User: The target is a gamma-glutamylcyclotransferase AIG2-like domain-containing protein from Alphaproteobacteria.

Target sequence: MIGHSYFFGYGSLVNRASHSFAGAVPAQLTGWRRIWRHTDLRPVAYLTVVPDAHAEIDGLIAPVPDADWPALDAREAAYIRAPAAHQVRHPLPHRPEIAVYTIPDGLHASPSQAHPILLSYLDVVVQGYFREFGTAGVQRFFDTTHGWDASLLDDRNSPRYPRHQSLTDEERELTDRHLDRLGVSLLTSDR

Starting binder: SLEELFEEMAEDPEKRPILLELIKAMMEYFKDNYGKMSEEERKALRKIINMALRIYFRYIPGGQ

The two are predicted to dock like this:
């Protein structure tokens, strides 16, 4: 698929099973850091990117279907587009326009205990990184993401994330190992 | 009121995309002018943006 307009995904887009965007290819984004934040909109953490001159993160780029930026903007209603073409390394033979979706500075804050990371969402993201970039890529995902001082809600038995995925034992164990290594705080289902 | 206007726009499928464009414009303005705004202005605009987004999400579930 050849297009002039692409977007860079660093969360659920990386998991091809979670969406119907065609033509996604691996890419790297410089100058932006993946981070967990919250907004006043919902009682969960959001994954976003913030400017960071020394950061580089893995992700995918995909064509914007029919170059319909309004439709994509509607899907990403809590985010805005930032132009990023000069910051993306990718394997395409041409140089498309590329945008990244970010929550505007000043509209997010560090997650509180009332704004946990949903494990069902994190599982989807990590499964994507595992399938696209292997175990080394999962290591890089965790190491290049900030905000692990957020609380985590273990909702695996009753997933709240609408596009949740079935995990293999290996995929579940891989996520759990990294959460344990980073000392991420788990919320109990009783609270 | 502004809330009633947003509700009217979000409820109507033909006006709903216009509400989204307005939300994006407000968010872009907030991003571009954050450092130039007073704390009072930031608080006021943040409240309006969040209100519009909450109303919009009531009719269209969020993406990420």
């Amino acid at each position: 698929m050849i297009g002039h307009s692409y977007f860079f995904g660093y969360g659920s887009l990386v998991n091809r099973a979670s969406h119907s965007f065609a033509g996604a290819v691996p890419a790297q984004l410089t100058g932006w850091r993946r981070i967990w934040r919250h907004t006043d909109l919902r009682p969960v953490a959001y994954l976003t990117v913030v400017p960071d001159a020394h950061a580089e993160i893995d992700g995918l780029i995909a064509p914007v279907p029919d170059a319909d930026w309004p439709a994509l903007d509607a899907r990403e209603a809590a985010y805005i587009r930032a132009p990023a073409a000069h910051q993306v390394r990718h394997p395409l033979p041409h140089r498309p326009e590329i945008a990244v979706y970010t929550i505007p500075d000043g509209l997010h804050a560090s997650p509180s205990q009332a704004h946990p990371i949903l494990l069902s969402y994190l599982d989807v993201v990590v499964q994507g990184y595992f399938r696209e970039f292997g175990t080394a890529g999962v290591q890089r995902f965790f190491d290049t993401t900030h905000g692990w001082d957020a609380s985590l809600l273990d909702d695996r038995n009753s997933p709240r994330y609408p596009r949740h995925q079935s995990l293999t034992d290996e995929e579940r164990e891989l996520t759990d190992r990294h959460l344990d290594r980073l000392g991420v705080s788990l919320l109990t289902s009783d609270r | 009121s502004l809330e009633e206007l947003f509700e009217e726009m979000a409820e109507d499928p033909e006006k709903r995309p216009i509400l989204l464009e307005l939300i994006k414009a407000m968010m872009e303005y907030f991003k571009d002018n954050y450092g130039k705004m007073s704390e009072e202005e930031r608080k006021a605009l943040r409240k309006i943006i969040n209100m519009a987004l909450r109303i919009y999400f009531r009719y269209i579930p969020g993406g990420q």

Model: All structures and binding outcomes here are computed, and none has been checked by experiment.

User: What does E28L+N50F do to the binder?

Model: It is predicted to stabilize the complex and becomes the baseline. In the binder's second helix, L28 rests against target I80, which glutamate only grazed. In the third helix, N50 gives up a hydrogen bond to target D40, but F50 spreads across target T39, D40, L41 and L107. Both replacements plausibly help by covering nonpolar surface.

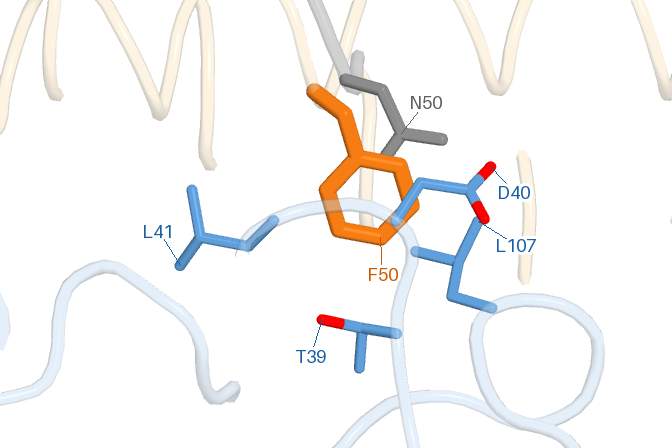
N50F beside target T39, D40, L41 and L107, with the old side chain gray, the new orange and the target blue. Dashes in these pictures mark polar contacts in a single prediction; some don't hold up in repeat predictions, and the text doesn't count them.

User: How about K24E+Q64R?

Model: The calculation strongly disfavors it and finds no reliable pose. Binder K24 normally hydrogen-bonds to the target backbone at D73, E76, A77 and Y79, and glutamate cannot donate those bonds. The binder's terminal Q64 also had a hydrogen bond to target E76, so either replacement could be responsible.

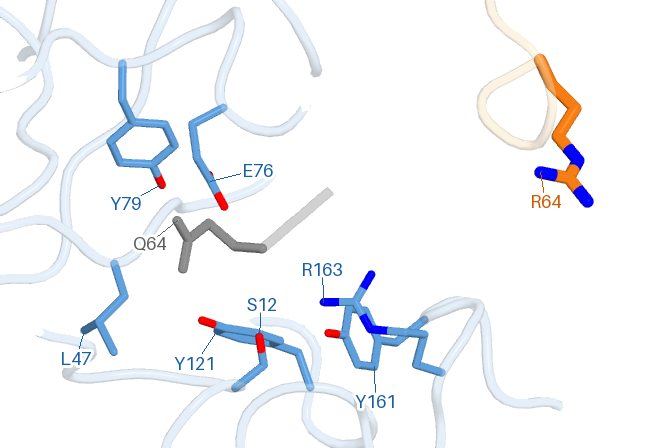
Q64R, overlaid on the baseline pose, near target E76, Y79, Y161 and R163.

User: And L20P+R46F?

Model: This design is predicted to bind far worse, with no dependable placement. Binder L20 lay against target A74 and A77, and proline probably distorts its helix. Phenylalanine, meanwhile, cannot reproduce the hydrogen bond from binder R46 to the backbone of target G106.

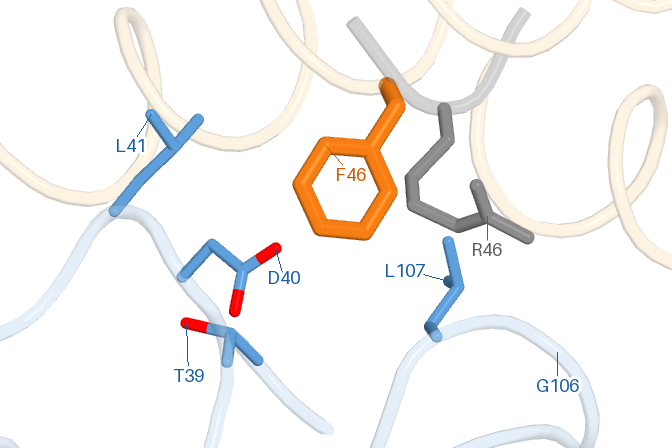
R46F with target L41, G106 and L107.

User: What happens with M27A+F57A?

Model: It is predicted to destabilize the complex. Binder M27 reached target A78, Y79, I80, P104 and L107, whereas alanine merely brushes part of that patch. A57 loses the phenylalanine's hold on target L41, A77 and A78. Both likely leave nonpolar surface uncovered.

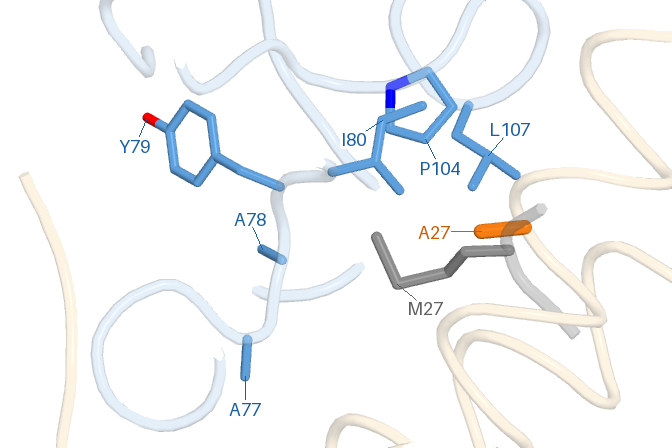
M27A facing target A78, I80, P104 and L107.

User: What about M27I+F30N?

Model: It is heavily disfavored by the calculation, and its pose is uncertain. Isoleucine branches near the backbone and may not fit where methionine does. Asparagine removes the binder ring that covered target G106 and L107.

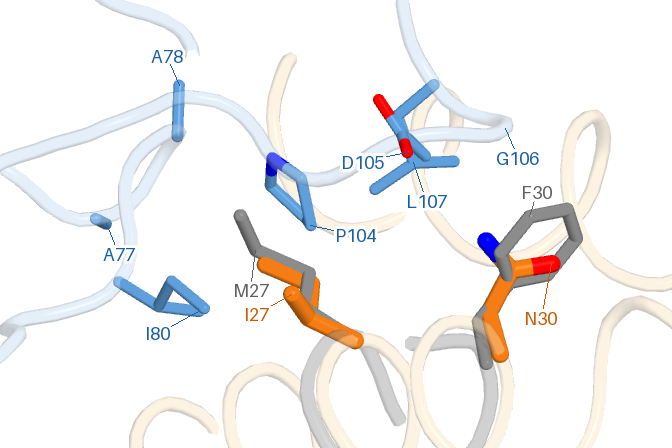
M27I+F30N near target I80, P104, G106 and L107.

User: How does I49V+Q64F fare?

Model: Predicted binding is much worse, and no clear pose emerges. Valine shortens a binder side chain that touched target L107, while F64 cannot hydrogen-bond to target E76. Both designs altering Q64 lose their pose, though each carries another replacement.

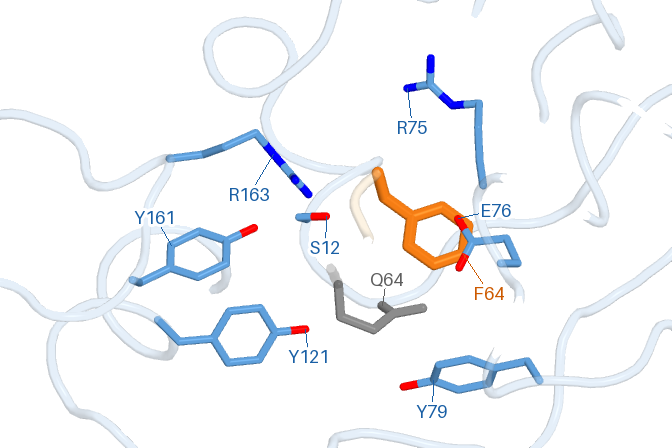
Q64F, superimposed on the baseline pose, near target E76, Y79 and R163.

User: What does M27K+F57E give?

Model: The calculation disfavors it. K27 still reaches target I80, P104 and L107 and hydrogen-bonds to the backbone of target A77 and Y79, while E57 forms a salt bridge with target R42. However, binder K24 loses its backbone bonds to target D73 and E76, and E57 leaves target A77 and A78. The new polar contacts apparently fail to compensate.

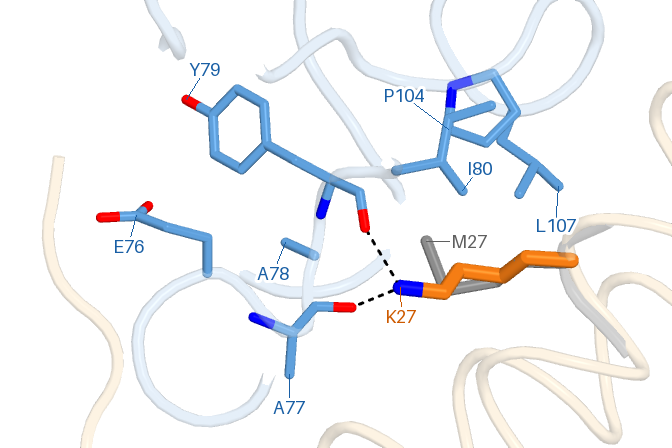
M27K among target A77, Y79, I80 and P104.

User: And M27I+R46L?

Model: It is predicted to destabilize the complex severely, leaving no trustworthy pose. Isoleucine again replaces the binder's flexible methionine, and L46 cannot hydrogen-bond to target G106. Both positions figured in earlier large losses, so the blame cannot be assigned.

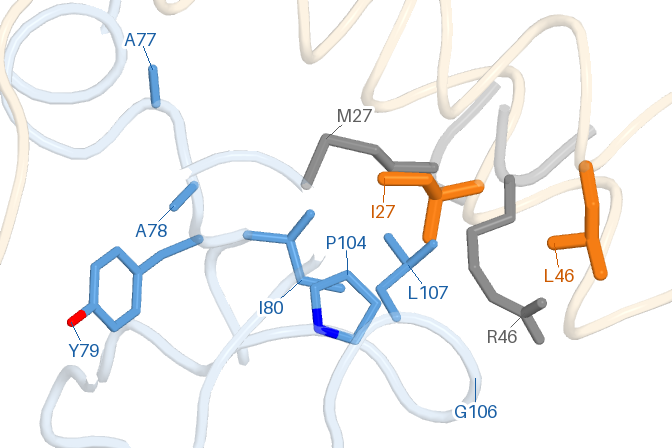
M27I+R46L beside target I80, P104, G106 and L107.

User: What about K31Q+Y34R?

Model: This pair is predicted to bind better and joins the baseline. Binder position 31 shifts from target I80 to P104 and D105, hydrogen-bonding to the latter's backbone. R34 keeps the tyrosine's contact with target G106 and adds a salt bridge to D105. Together they seem to suit this acidic loop.

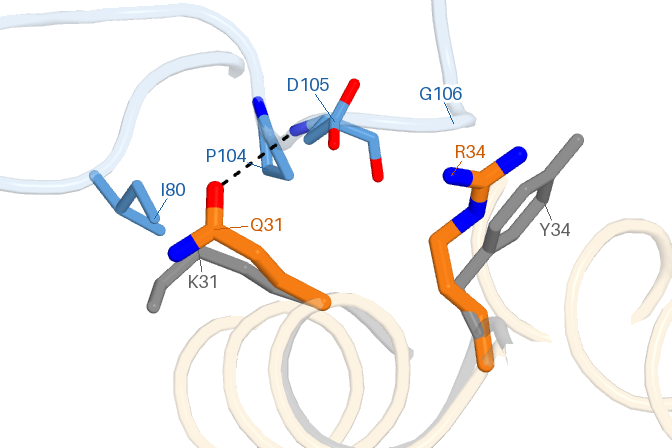
K31Q+Y34R with target I80, P104, D105 and G106.

User: How does F30Y+I60Y compare?

Model: The calculation favors it, so both replacements carry forward. Y30 covers target G106 and L107 as phenylalanine did. In the binder's tail, I60 had no lasting contact, but Y60 lies against A74 and R75 of a target helix. That added surface may explain the gain, although neither replacement is tested alone.

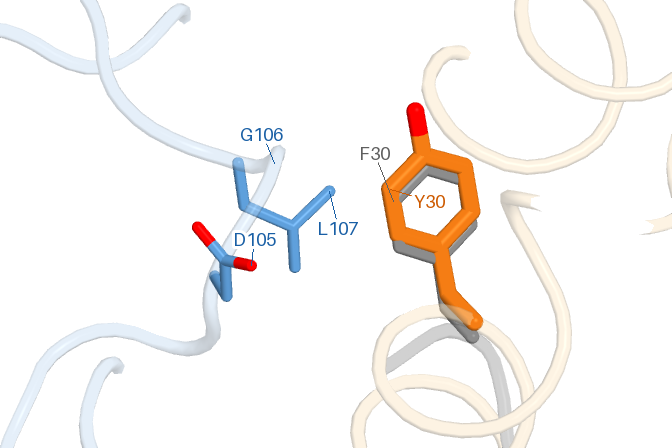
F30Y next to target D105, G106 and L107.

User: What happens with L28Y+Q31H?

Model: It is predicted to bind worse. Y28 stays on target I80 and adds a hydrogen bond to the backbone of target R81, while H31 keeps glutamine's contacts and also touches I80. Binder M27 loses target L107, perhaps through crowding, but the contacts offer no clear explanation.

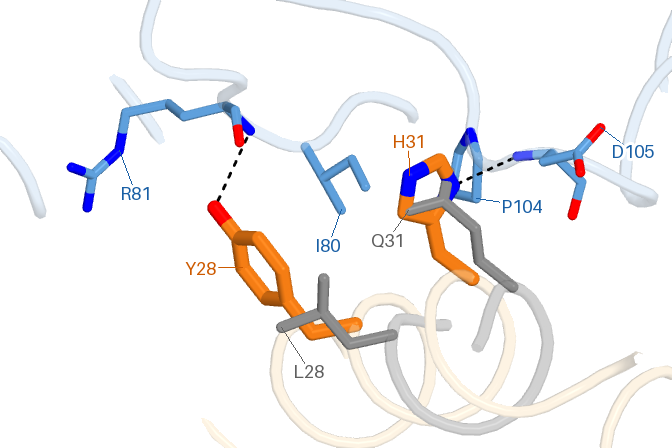
L28Y+Q31H near target I80, R81, P104 and D105.

User: And R34K+I49W?

Model: The complex is predicted to be far less stable. K34 preserves the salt bridge to target D105 but leaves G106, and binder Q31 loses target P104 and its backbone bond to D105. W49 still touches only target L107, so its bulk may be displacing the loop.

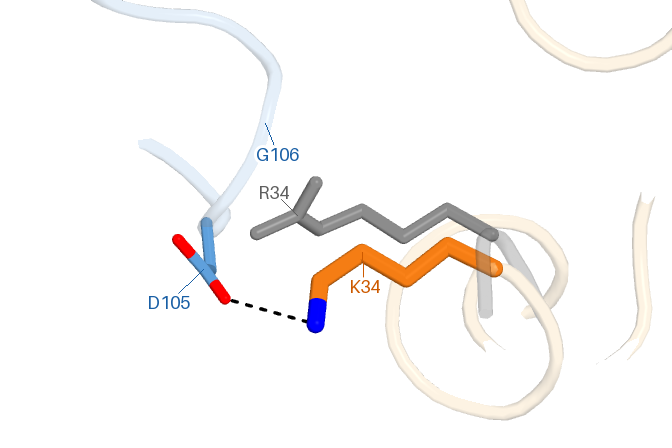
R34K beside target D105 and G106.

User: What does M27T+R34K do?

Model: It is strongly disfavored by the calculation. Short, polar T27 retains only target P104, abandoning A78, I80 and L107. K34 keeps arginine's contacts this time, which points toward threonine, yet lysine appears in both of these large losses and cannot be cleared.

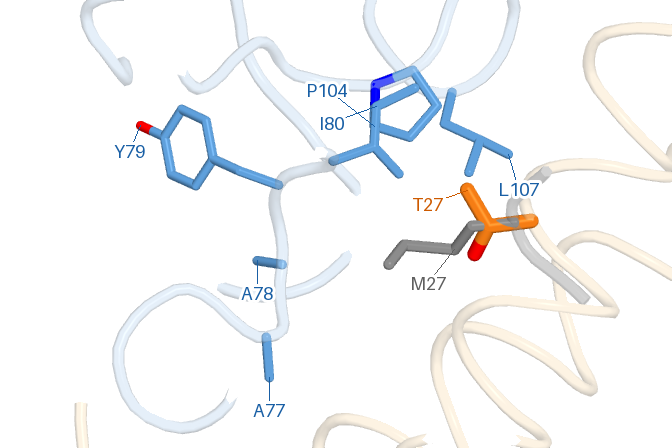
M27T facing target A78, I80, P104 and L107.

User: How about L53H+F57H?

Model: This design is predicted to bind much worse. H53 gains target L41 and a hydrogen bond to the backbone of target A77, but loses A78. H57 leaves target L41 and A77 and only skims R42, while binder R54 loses its backbone bond to target D40. Histidine is probably too polar for this patch.

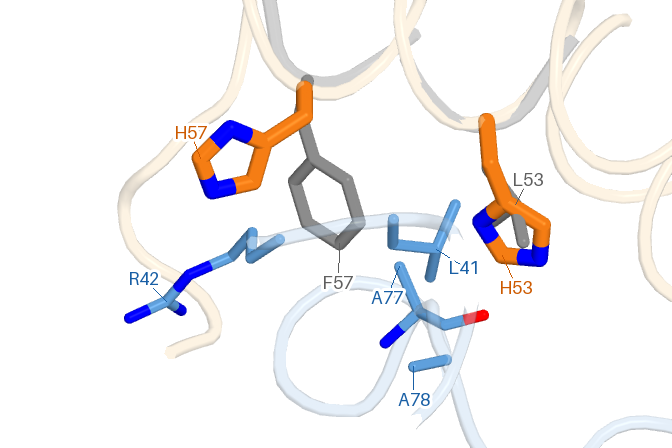
L53H+F57H with target L41, R42, A77 and A78.

User: And K24I+L28F?

Model: It is predicted to destabilize the complex greatly. I24 still touches target D73 but makes none of lysine's backbone hydrogen bonds, whereas F28 stays on target I80 like leucine. The missing amino group is the likelier cause, consistent with the design containing K24E.

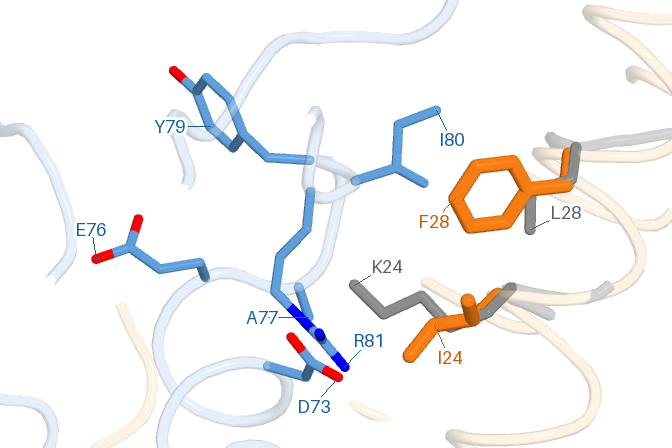
K24I+L28F near target D73, E76, A77, Y79 and I80.

User: What about E11K+Y56F?

Model: The calculation favors it, and it becomes the baseline. Position 11, in the binder's first helix, makes no persistent target contact as either residue. F56 keeps the tyrosine's contact with target A77 and adds A74. Dropping the hydroxyl may suit these alanines, though a charge effect from K11 remains possible.

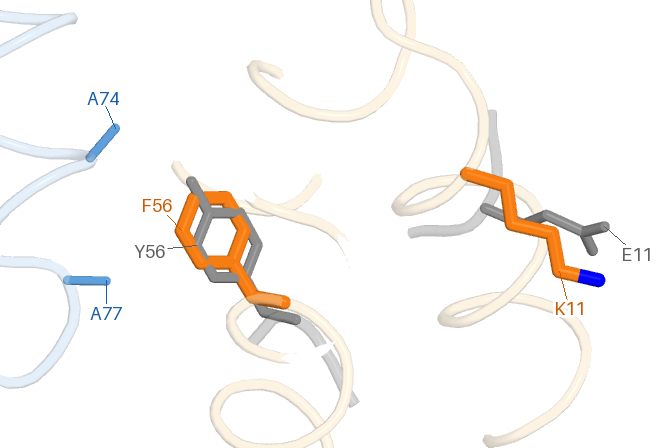
E11K+Y56F, shown with target A74 and A77.

User: Which design is best overall?

Model: That last one, which carries E11K+E28L+F30Y+K31Q+Y34R+N50F+Y56F+I60Y. It is predicted to bind far better than the starting binder, with a confidently modelled interface.

Final binder: SLEELFEEMAKDPEKRPILLELIKAMMLYYQDNRGKMSEEERKALRKIIFMALRIFFRYYPGGQ

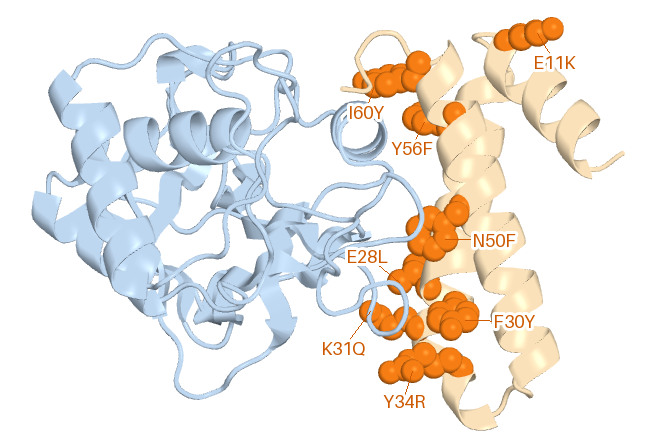
The final complex, with the target pale blue, the binder pale orange and side chains that differ from the start as orange spheres.

User: What does this target want from a binder?

Model: The predictions favor a nonpolar face with well-placed polar anchors, although paired replacements make single-position preferences inferences. Binder K24 supplies an amino group to the target backbone between D73 and Y79, and long, unbranched M27 spans target A78, I80, P104 and L107. Binder L20, L53, F56, F57 and Y60 provide hydrophobic or aromatic cover around target A74 to A78, with L28 on target I80 and F50 over target T39 to L41. At the target's P104 to L107 loop, the calculation favors binder Q31 for hydrogen bonding, R34 for a salt bridge, and Y30, R46 and I49 for packing.

The predictions argue against replacing binder K24, R46 or Q64, putting proline at 20, or using short, branched or charged residues at 27. Designs with asparagine at 30, lysine at 34, a resized side chain at 49, larger rings at 28 and 31, or polar residues at 53 and 57 are also disfavored. Extra hydrogen bonds or salt bridges do not appear to repay lost nonpolar packing.